# Fitting an antibody to a DUF2087 domain

This site asks an antibody to cover hydrophobic helical side chains while also satisfying nearby charges and exposed backbone groups, which are costly to strip of water without a new partner. The target is a DUF2087 domain-containing protein from Actinomycetota, and the binder is an antibody Fv. All structures and outcomes here are computed predictions rather than measurements.

Target sequence: MTEQIDQFFNPDGTLISIPVKSAKKIAVLLHIARDLSPTAKYPEKELNAIIAKYHDDTAAIRRHMIEYGILERDSESVYWVSVNS

Starting antibody: VH: QVQLQQSGPRLVRPSQTLSLTCAISGDSITSKFTFWSWIRQSPSRGLEWLGRTLVAGIGSNDYAVSVKSRITVNPDTSRNQFTLQLNSVTPEDTALYYCARSRYTLENIYLNPFDYWGQGTLVTVSS VL: QSALTQPASVSGSPGQSITISCTGTSSDIGKYEAVNWYQQHPDKAPKVLLYENSKRASGVSSRFSGSKSGNTASLTISGLQAEDQADYHCSSFGPDDDWVFGGGTKLTVL

Structure prediction before any mutation:
């Protein structure tokens, strides 16, 4: 099934580039977040390993996911999927 | 219930600025993954998306190429509303103007179509 | 000029089926662009009818169906009823993160 965000991914599933505009950027970030359990906590290193399947700049992806409210984190750099609000 | 309530003048003279306000109830302008747009409708052009604001996160505005040089969409988080400002209007800007909401959800990766619309404001640009 | 092309009008009798087409460029309705459909009764704002080419919005009758092939989307209304008389608009979210619409189709039920 073809999805609109497919145009931003290589055939092997890695991200070609982070979209510049927010609408499609959010879609790409949500796609990556599908690999995350809504009930789990992820130490930063573990989260990086999941993101690295898609994109090398894991810090940029984590920052965007926090900024758009996809993830939350604590002072110990443990991340989790944000409750929808 | 989400409601979008529009206000603003219905007659604007050529070369002046068209200004409209959309007040939001039942939702927050800062809601995640949520875009607040202006759309207009005329017999000759049909529905035409003009621009939007996203307040959550670092914020962003996007505008249609046809009006990009003349348009501003301004959020006002303290009043839970957003405005359209369209400069240097001509009679071709005469239209029924709507504000509308579109959003992602965590379940879906398409930007959803406009699910809530304001009541519409017919703006006439005339001498 | 609308980015997407729809017929200006279509008519049918109660109980019949009709189809409204919506055609764009490969950029506006291509491999990656889903088409949405809105119904608009006189003096009312548009209301979502279909999204993602064929999915019905909540509360929308199964008499409304949609499809996309190539650069053309279709809305089919079966079992026409008087209340189906309205304007119908197609839309897609394009490659530059802008929304584009068809010119609209006036459906008359005779």
């Amino acid at each position: 099934m073809t999805e609109q965000i497919d145009q931003f991914f290589n055939p092997d599933g890695t991200l070609i580039s982070i979209p510049v505009k927010s609408a499609k950027k959010i879609a790409v970030l949500l796609h990556i977040a599908r690999d995350l359990s809504p009930t789990a906590k992820y130490p930063e290193k573990e989260l990086n390993a999941i993101i690295a399947k898609y994109h090398d700049d894991t810090a940029a992806i984590r920052r965007h996911m926090i900024e758009y409210g996809i993830l939350e984190r604590d002072s110990e750099s443990v991340y989790w999927v944000s409750v929808n609000s | 219930q989400v409601q979008l309530q529009q206000s603003g003048p219905r007659l604007v003279r050529p070369s002046q600025t068209l200004s409209l306000t959309c007040a939001i109830s039942g939702d927050s302008i800062t809601s995640k993954f949520t875009f607040w747009s202006w759309i207009r409708q005329s017999p000759s052009r049909g529905l035409e998306w003009l621009g939007r604001t996203l307040v959550a996160g670092i914020g962003s505005n996007d505008y249609a190429v046809s009006v990009k040089s003349r348009i501003t969409v301004n959020p006002d988080t303290s009043r839970n509303q957003f405005t359209l400002q369209l400069n240097s209007v001509t009679p071709e800007d005469t239209a029924l103007y709507y504000c509308a909401r579109s959003r992602y959800t965590l379940e879906n990766i398409y930007l959803n179509p406009f699910d809530y619309w304001g009541q519409g404001t017919l703006v006439t640009v005339s001498s | 000029q609308s980015a997407l092309t729809q017929p200006a009008s279509v008519s049918g009798s109660p109980g019949q089926s009709i189809t409204i087409s919506c055609t764009g460029t490969s950029s506006d309705i291509g491999k990656y662009e889903a088409v949405n459909w809105y119904q608009q009764h006189p003096d009312k704002a548009p209301k979502v009818l279909l999204y993602e080419n064929s999915k019905r919005a909540s509360g929308v009758s199964s008499r409304f169906s949609g499809s996309k092939s190539g650069n053309t989307a279709s809305l089919t209304i079966s079992g026409l009823q008087a209340e189906d008389q309205a304007d119908y608009h197609c839309s897609s979210f394009g490659p530059d993160d802008d929304w584009v619409f068809g010119g609209g189709t006036k459906l008359t039920v005779l």

Residues are numbered sequentially along each chain, not by an antibody numbering scheme.

## 1. Heavy-chain 35, light-chain 33 and 95

Changing heavy-chain Phe35 to Tyr, with light-chain Glu33 to Tyr and Pro95 to Asn, scores far below the starting design. Heavy-chain Tyr35 hydrogen-bonds to target Ser22 and Ala23 but gives up target Ile26. Light-chain Tyr33 reaches target Gln4 and Lys24, while light-chain Asn95 loses proline's backbone hydrogen bond to that lysine. The new polar contacts apparently fail to repay the losses.

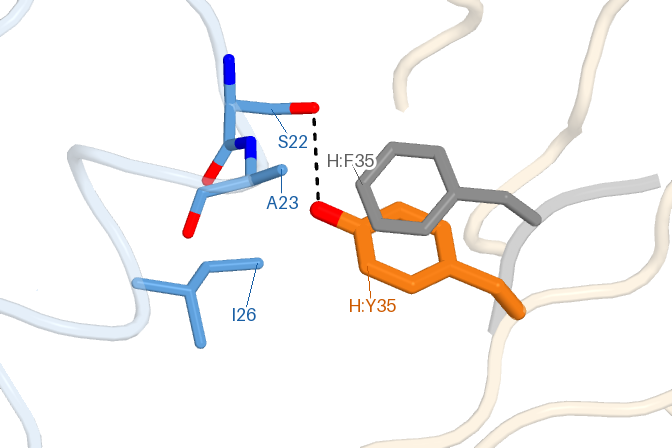
Heavy-chain Phe35 to Tyr, with the old side chain gray, the new one orange, and target Ser22, Ala23 and Ile26 blue. Here and below, any dashes link polar atoms that lie close in one sampled model; the description keeps to bonds found in a majority of the models.

## 2. Light-chain 94

Light-chain Gly94 to Met is disfavored by the calculation relative to the start. The backbone hydrogen bond to target Lys24 survives, and the added side chain finds no partner. The contacts do not explain the decline, though the loop may prefer glycine's conformational freedom.

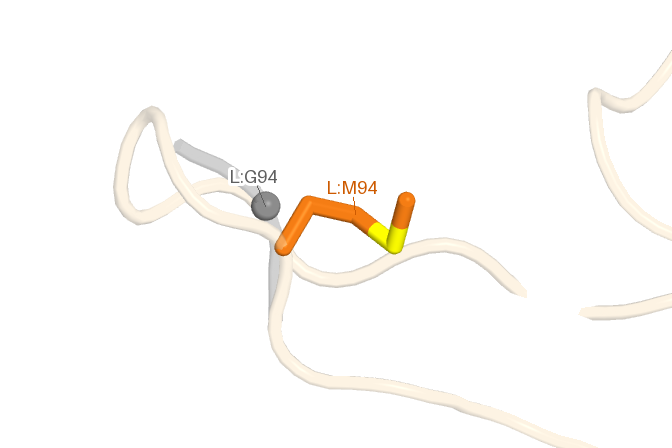
Light-chain Gly94 to Met, with no target residue near enough to draw.

## 3. Heavy-chain 32, 104 and 109

With heavy-chain Lys32 to Ile, Tyr104 to Met and Ile109 to Asn, predicted affinity falls below that of the start. The new isoleucine cannot supply lysine's hydrogen bonds to target Gly69, Ser82 and Val83. Methionine preserves tyrosine's hydrophobic contacts but not its bond to the target Ala23 backbone, and asparagine trades target Ile5 and Arg34 for Leu30. Lost hydrogen bonding is a plausible cost, but no change is isolated.

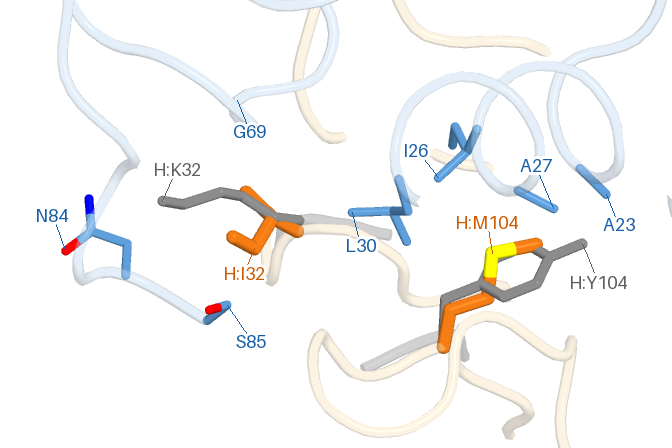
Heavy-chain Tyr104 to Met and Lys32 to Ile, with target Ala23, Ile26, Leu30, Gly69 and Asn84.

## 4. Heavy-chain 33 and 60, light-chain 96

The mutant combining heavy-chain Phe33 to Tyr and Ser60 to Val with light-chain Asp96 to Glu comes out ahead in the prediction and becomes the running best. Heavy-chain Tyr33 keeps target Ile70 and exchanges target Ile26 and Gly69 for Leu30. Valine replaces a hydrogen bond to target Ser22 with packing against target Ser22 and Tyr68. The longer glutamate forms a salt bridge with target Lys21, where aspartate offered a backbone hydrogen bond.

Elsewhere, the heavy-chain backbone gains bonds to target Thr2, Arg34 and Glu67, although some packing is lost. All three changes carry forward, and their contributions cannot be separated.

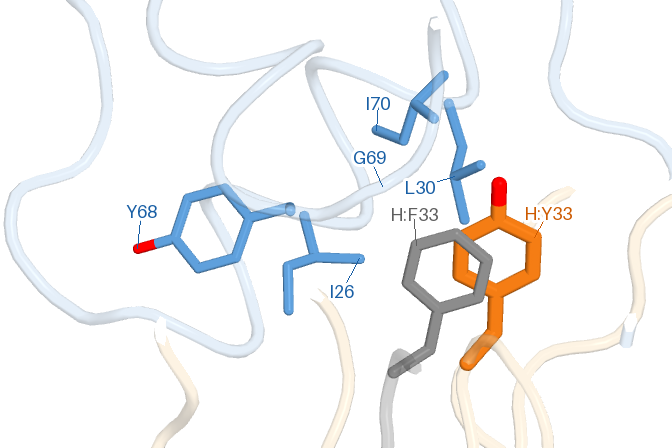
Heavy-chain Phe33 to Tyr among target Ile26, Leu30, Tyr68, Gly69 and Ile70.

## 5. Heavy-chain 60 and 110, light-chain 96

Together, heavy-chain Val60 to Leu and Tyr110 to His and light-chain Glu96 to Trp are expected to hurt the running best badly. Leucine retains target Tyr68 but not Ser22, histidine lets go of target Thr2 and Gln4, and tryptophan cannot pair with the charge of target Lys21. Each position sheds something, so the damage may be shared.

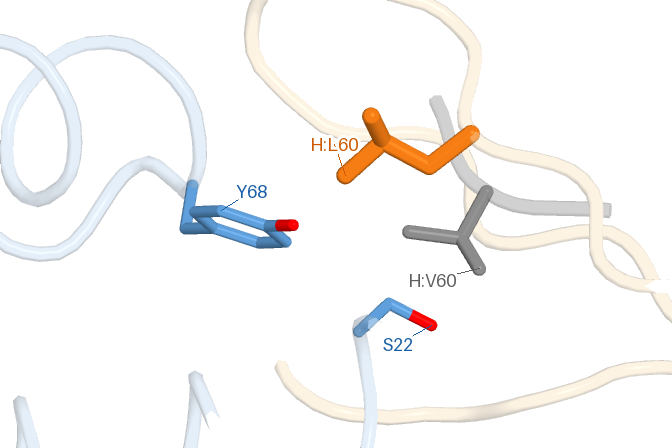
Heavy-chain Val60 to Leu beside target Ser22 and Tyr68.

## 6. Heavy-chain 111, light-chain 33 and 96

Heavy-chain Leu111 to Phe, with light-chain Glu33 to Asn and Glu96 to Asp, scores far below the running best. Leucine's backbone hydrogen bond to target Gln4 disappears, as does the salt bridge from light-chain 96 to target Lys21. Light-chain 33 has little contact to lose. The whole antibody also shifts on the target, making a local cause hard to assign.

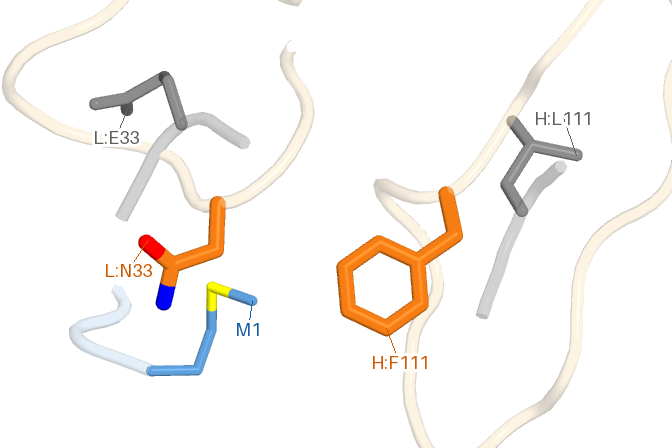
Heavy-chain Leu111 to Phe and light-chain Glu33 to Asn near target Met1, with the earlier antibody superposed on the new pose.

## 7. Heavy-chain 109

Predicted affinity rises on changing heavy-chain Ile109 to Pro, and this mutant becomes the running best. Like isoleucine, proline lies against target Ala27, Leu30, His31 and Arg34 and bonds through its backbone to target Thr2. Light-chain Phe93 gains contact with target Gln4. With the local contacts unchanged, one reasonable inference is that proline's ring steadies the loop in a shape that already fits.

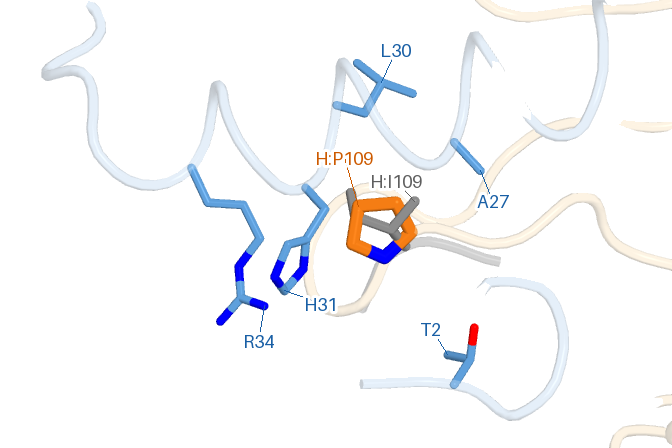
Heavy-chain Ile109 to Pro with target Thr2, Ala27, Leu30, His31 and Arg34.

## 8. Heavy-chain 106, light-chain 32 and 97

Heavy-chain Leu106 to Glu, joined by light-chain Tyr32 to Leu and Asp97 to Gln, is strongly disfavored by the calculation. Heavy-chain 106 leaves target Leu30, an unsuitable neighbor for a carboxylate, and light-chain 32 leaves target Asp6 and Gln7. Glutamine keeps aspartate's hydrogen bonds to the target backbone but, being neutral, loses the salt bridge to target Lys24.

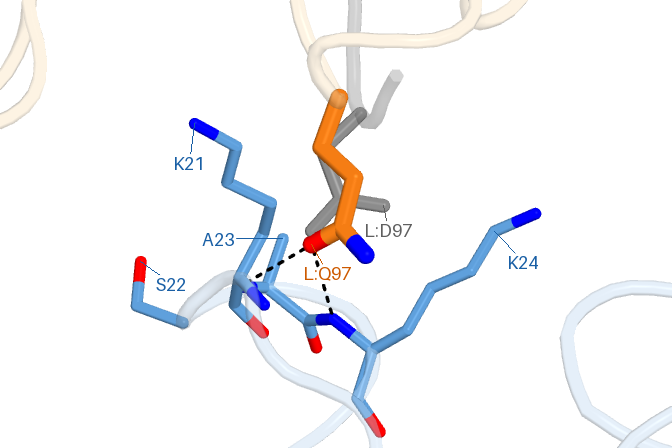
Light-chain Asp97 to Gln beside target Lys21, Ser22, Ala23 and Lys24.

## 9. Heavy-chain 32, 52 and 109

Changing heavy-chain Lys32 to Leu, Arg52 to Met and Pro109 to Gln leaves this mutant far behind in the prediction. Leucine contacts target Ser82 through Asn84 but lacks lysine's hydrogen bonds to target Gly69 and Ser82. Heavy-chain 52 only grazes target Ala23 either way. Glutamine abandons proline's seat on the helix and its bond to target Thr2, suggesting that a flexible polar residue suits this spot poorly.

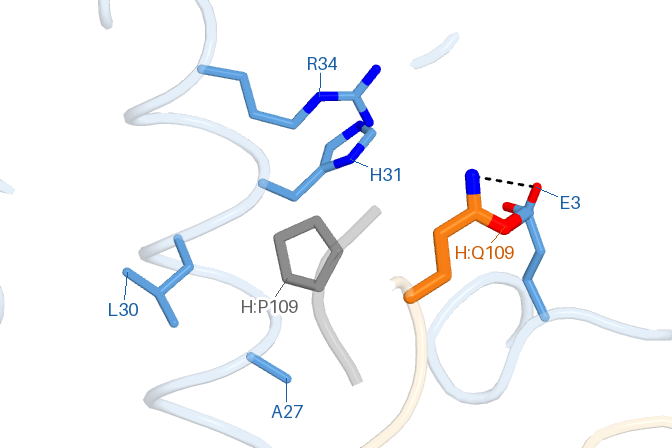
Heavy-chain Pro109 to Gln with target Glu3, Ala27, Leu30, His31 and Arg34.

## 10. Light-chain 97

When light-chain Asp97 to Gln is made alone, predicted affinity falls sharply. The residue's packing and its hydrogen bonds to the backbone of target Ala23 and Lys24 persist, but the salt bridge to that lysine goes. Light-chain Glu33 pairs with the lysine instead, without rescuing the mutant. The placement of the charge therefore seems to matter, and this change could by itself account for much of the decline in mutant 8.

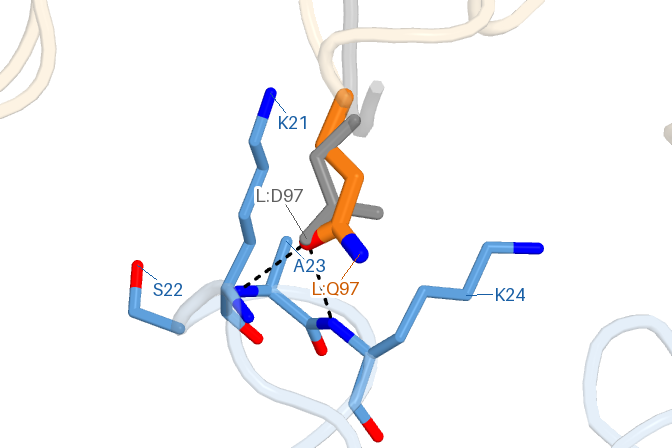
Light-chain Asp97 to Gln against the target stretch from Lys21 to Lys24.

## 11. Heavy-chain 33, 58 and 113

Heavy-chain Tyr33 to Phe, Ile58 to Arg and Pro113 to Tyr together score far below the running best. Phenylalanine still meets target Leu30 and Ile70, arginine preserves the contacts with target Glu67, and heavy-chain 113 has no lasting target partner in either form. These local contacts explain little. Hydrogen bonds lost elsewhere, to target Gly69 and Thr2, may reflect altered loop shapes.

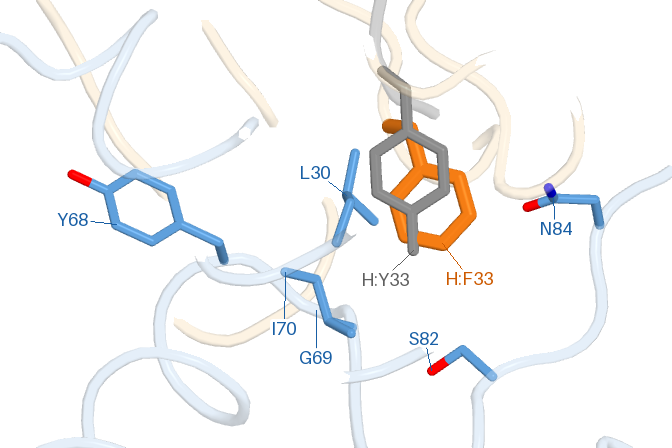
Heavy-chain Tyr33 to Phe with target Leu30, Tyr68, Gly69, Ile70, Ser82 and Asn84.

## 12. Light-chain 93

Light-chain Phe93 to Tyr is expected to hurt. The ring stays against target Ala23 and Lys24 but loses target Gln4, and light-chain Asp97 loses its salt bridge to target Lys24. The added hydroxyl may disturb the arrangement around that lysine.

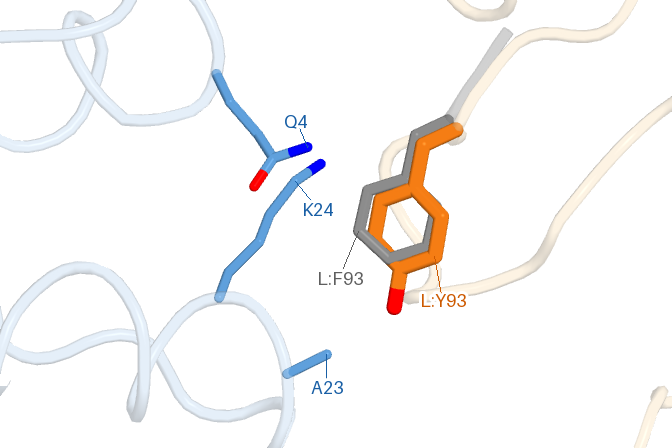
Light-chain Phe93 to Tyr beside target Gln4, Ala23 and Lys24.

## 13. Histidine at heavy-chain 111

Heavy-chain Leu111 to His comes out far behind the running best in the prediction. Its backbone hydrogen bond to target Gln4 is lost, along with the bonds from heavy-chain Lys32 to target Gly69 and Ser82. Because leucine engages the target through its main chain, its side chain probably matters by positioning the loop.

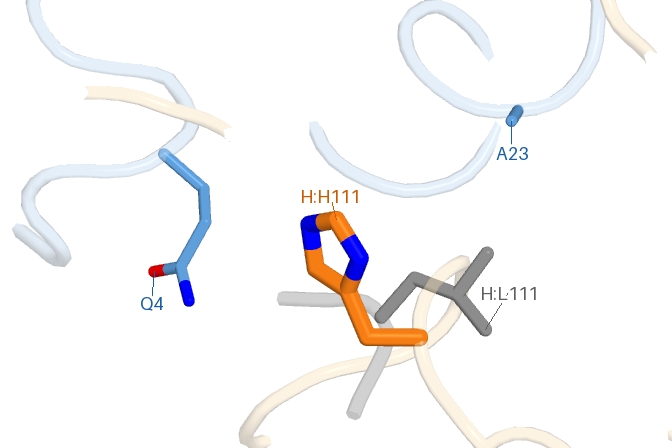
Heavy-chain Leu111 to His near target Gln4 and Ala23.

## 14. Phenylalanine at heavy-chain 111

Heavy-chain Leu111 to Phe, now on its own, is heavily disfavored by the calculation. The bond to target Gln4 again disappears, and heavy-chain Phe35 and Tyr104 lose contacts with target Ala23. Since a nonpolar ring fares poorly too, shape is a likelier problem than polarity.

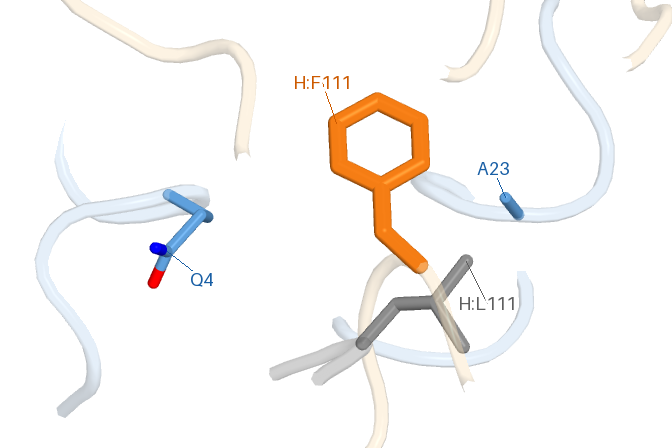
Heavy-chain Leu111 to Phe near target Gln4 and Ala23.

## 15. Heavy-chain 107 and 111, light-chain 97

Heavy-chain Glu107 to Asp and Leu111 to Tyr, with light-chain Asp97 to Leu, score far below the running best. The original residues engage target Arg34, Gln4 and Lys24, respectively. The mutant cannot be placed reliably on the target, so its contacts are unknown, but the outcome agrees with the single changes at heavy-chain 111 and light-chain 97.

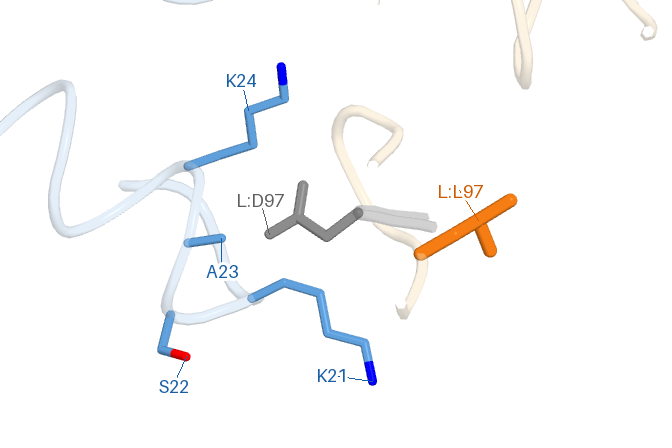
Light-chain Asp97 to Leu with target Lys21, Ser22, Ala23 and Lys24.

## What the target wants from a binder

The best design overall is mutant 7, which scores far above the start and has a confidently predicted interface. It carries heavy-chain Phe33 to Tyr, Ser60 to Val and Ile109 to Pro, plus light-chain Asp96 to Glu.

Final antibody: VH: QVQLQQSGPRLVRPSQTLSLTCAISGDSITSKYTFWSWIRQSPSRGLEWLGRTLVAGIGVNDYAVSVKSRITVNPDTSRNQFTLQLNSVTPEDTALYYCARSRYTLENPYLNPFDYWGQGTLVTVSS VL: QSALTQPASVSGSPGQSITISCTGTSSDIGKYEAVNWYQQHPDKAPKVLLYENSKRASGVSSRFSGSKSGNTASLTISGLQAEDQADYHCSSFGPEDDWVFGGGTKLTVL

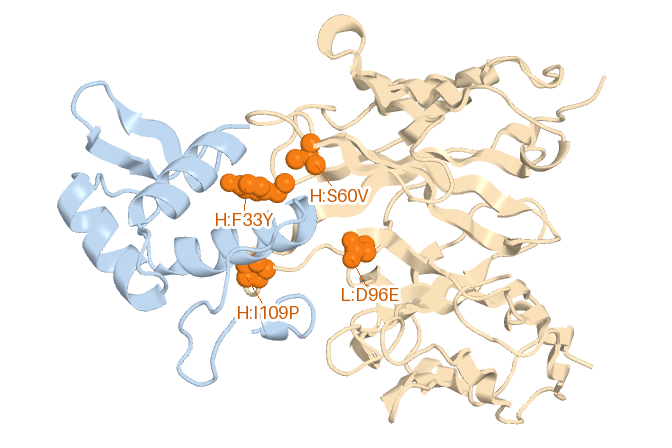
The final complex, with the target pale blue, the antibody pale orange and the changed side chains as orange spheres.

The predictions favor hydrophobic cover around target Leu30, supplied by proline at heavy-chain 109 alongside heavy-chain Tyr33, Tyr104 and Leu106, with heavy-chain Val60 against target Tyr68. They favor acidic side chains facing the target's lysines, most clearly light-chain Asp97 at target Lys24. Light-chain Glu96 at target Lys21 and the hydrogen bonds of heavy-chain Lys32 also belong to the favored interface, though, like heavy-chain 33, 60, 104 and 106, these positions are changed only in combination.

The calculation also prefers keeping leucine at heavy-chain 111 and phenylalanine and glycine at light-chain 93 and 94. It argues against aromatic rings at heavy-chain 111, a hydroxyl on light-chain Phe93, a long side chain at light-chain 94 and a neutral residue at light-chain 97.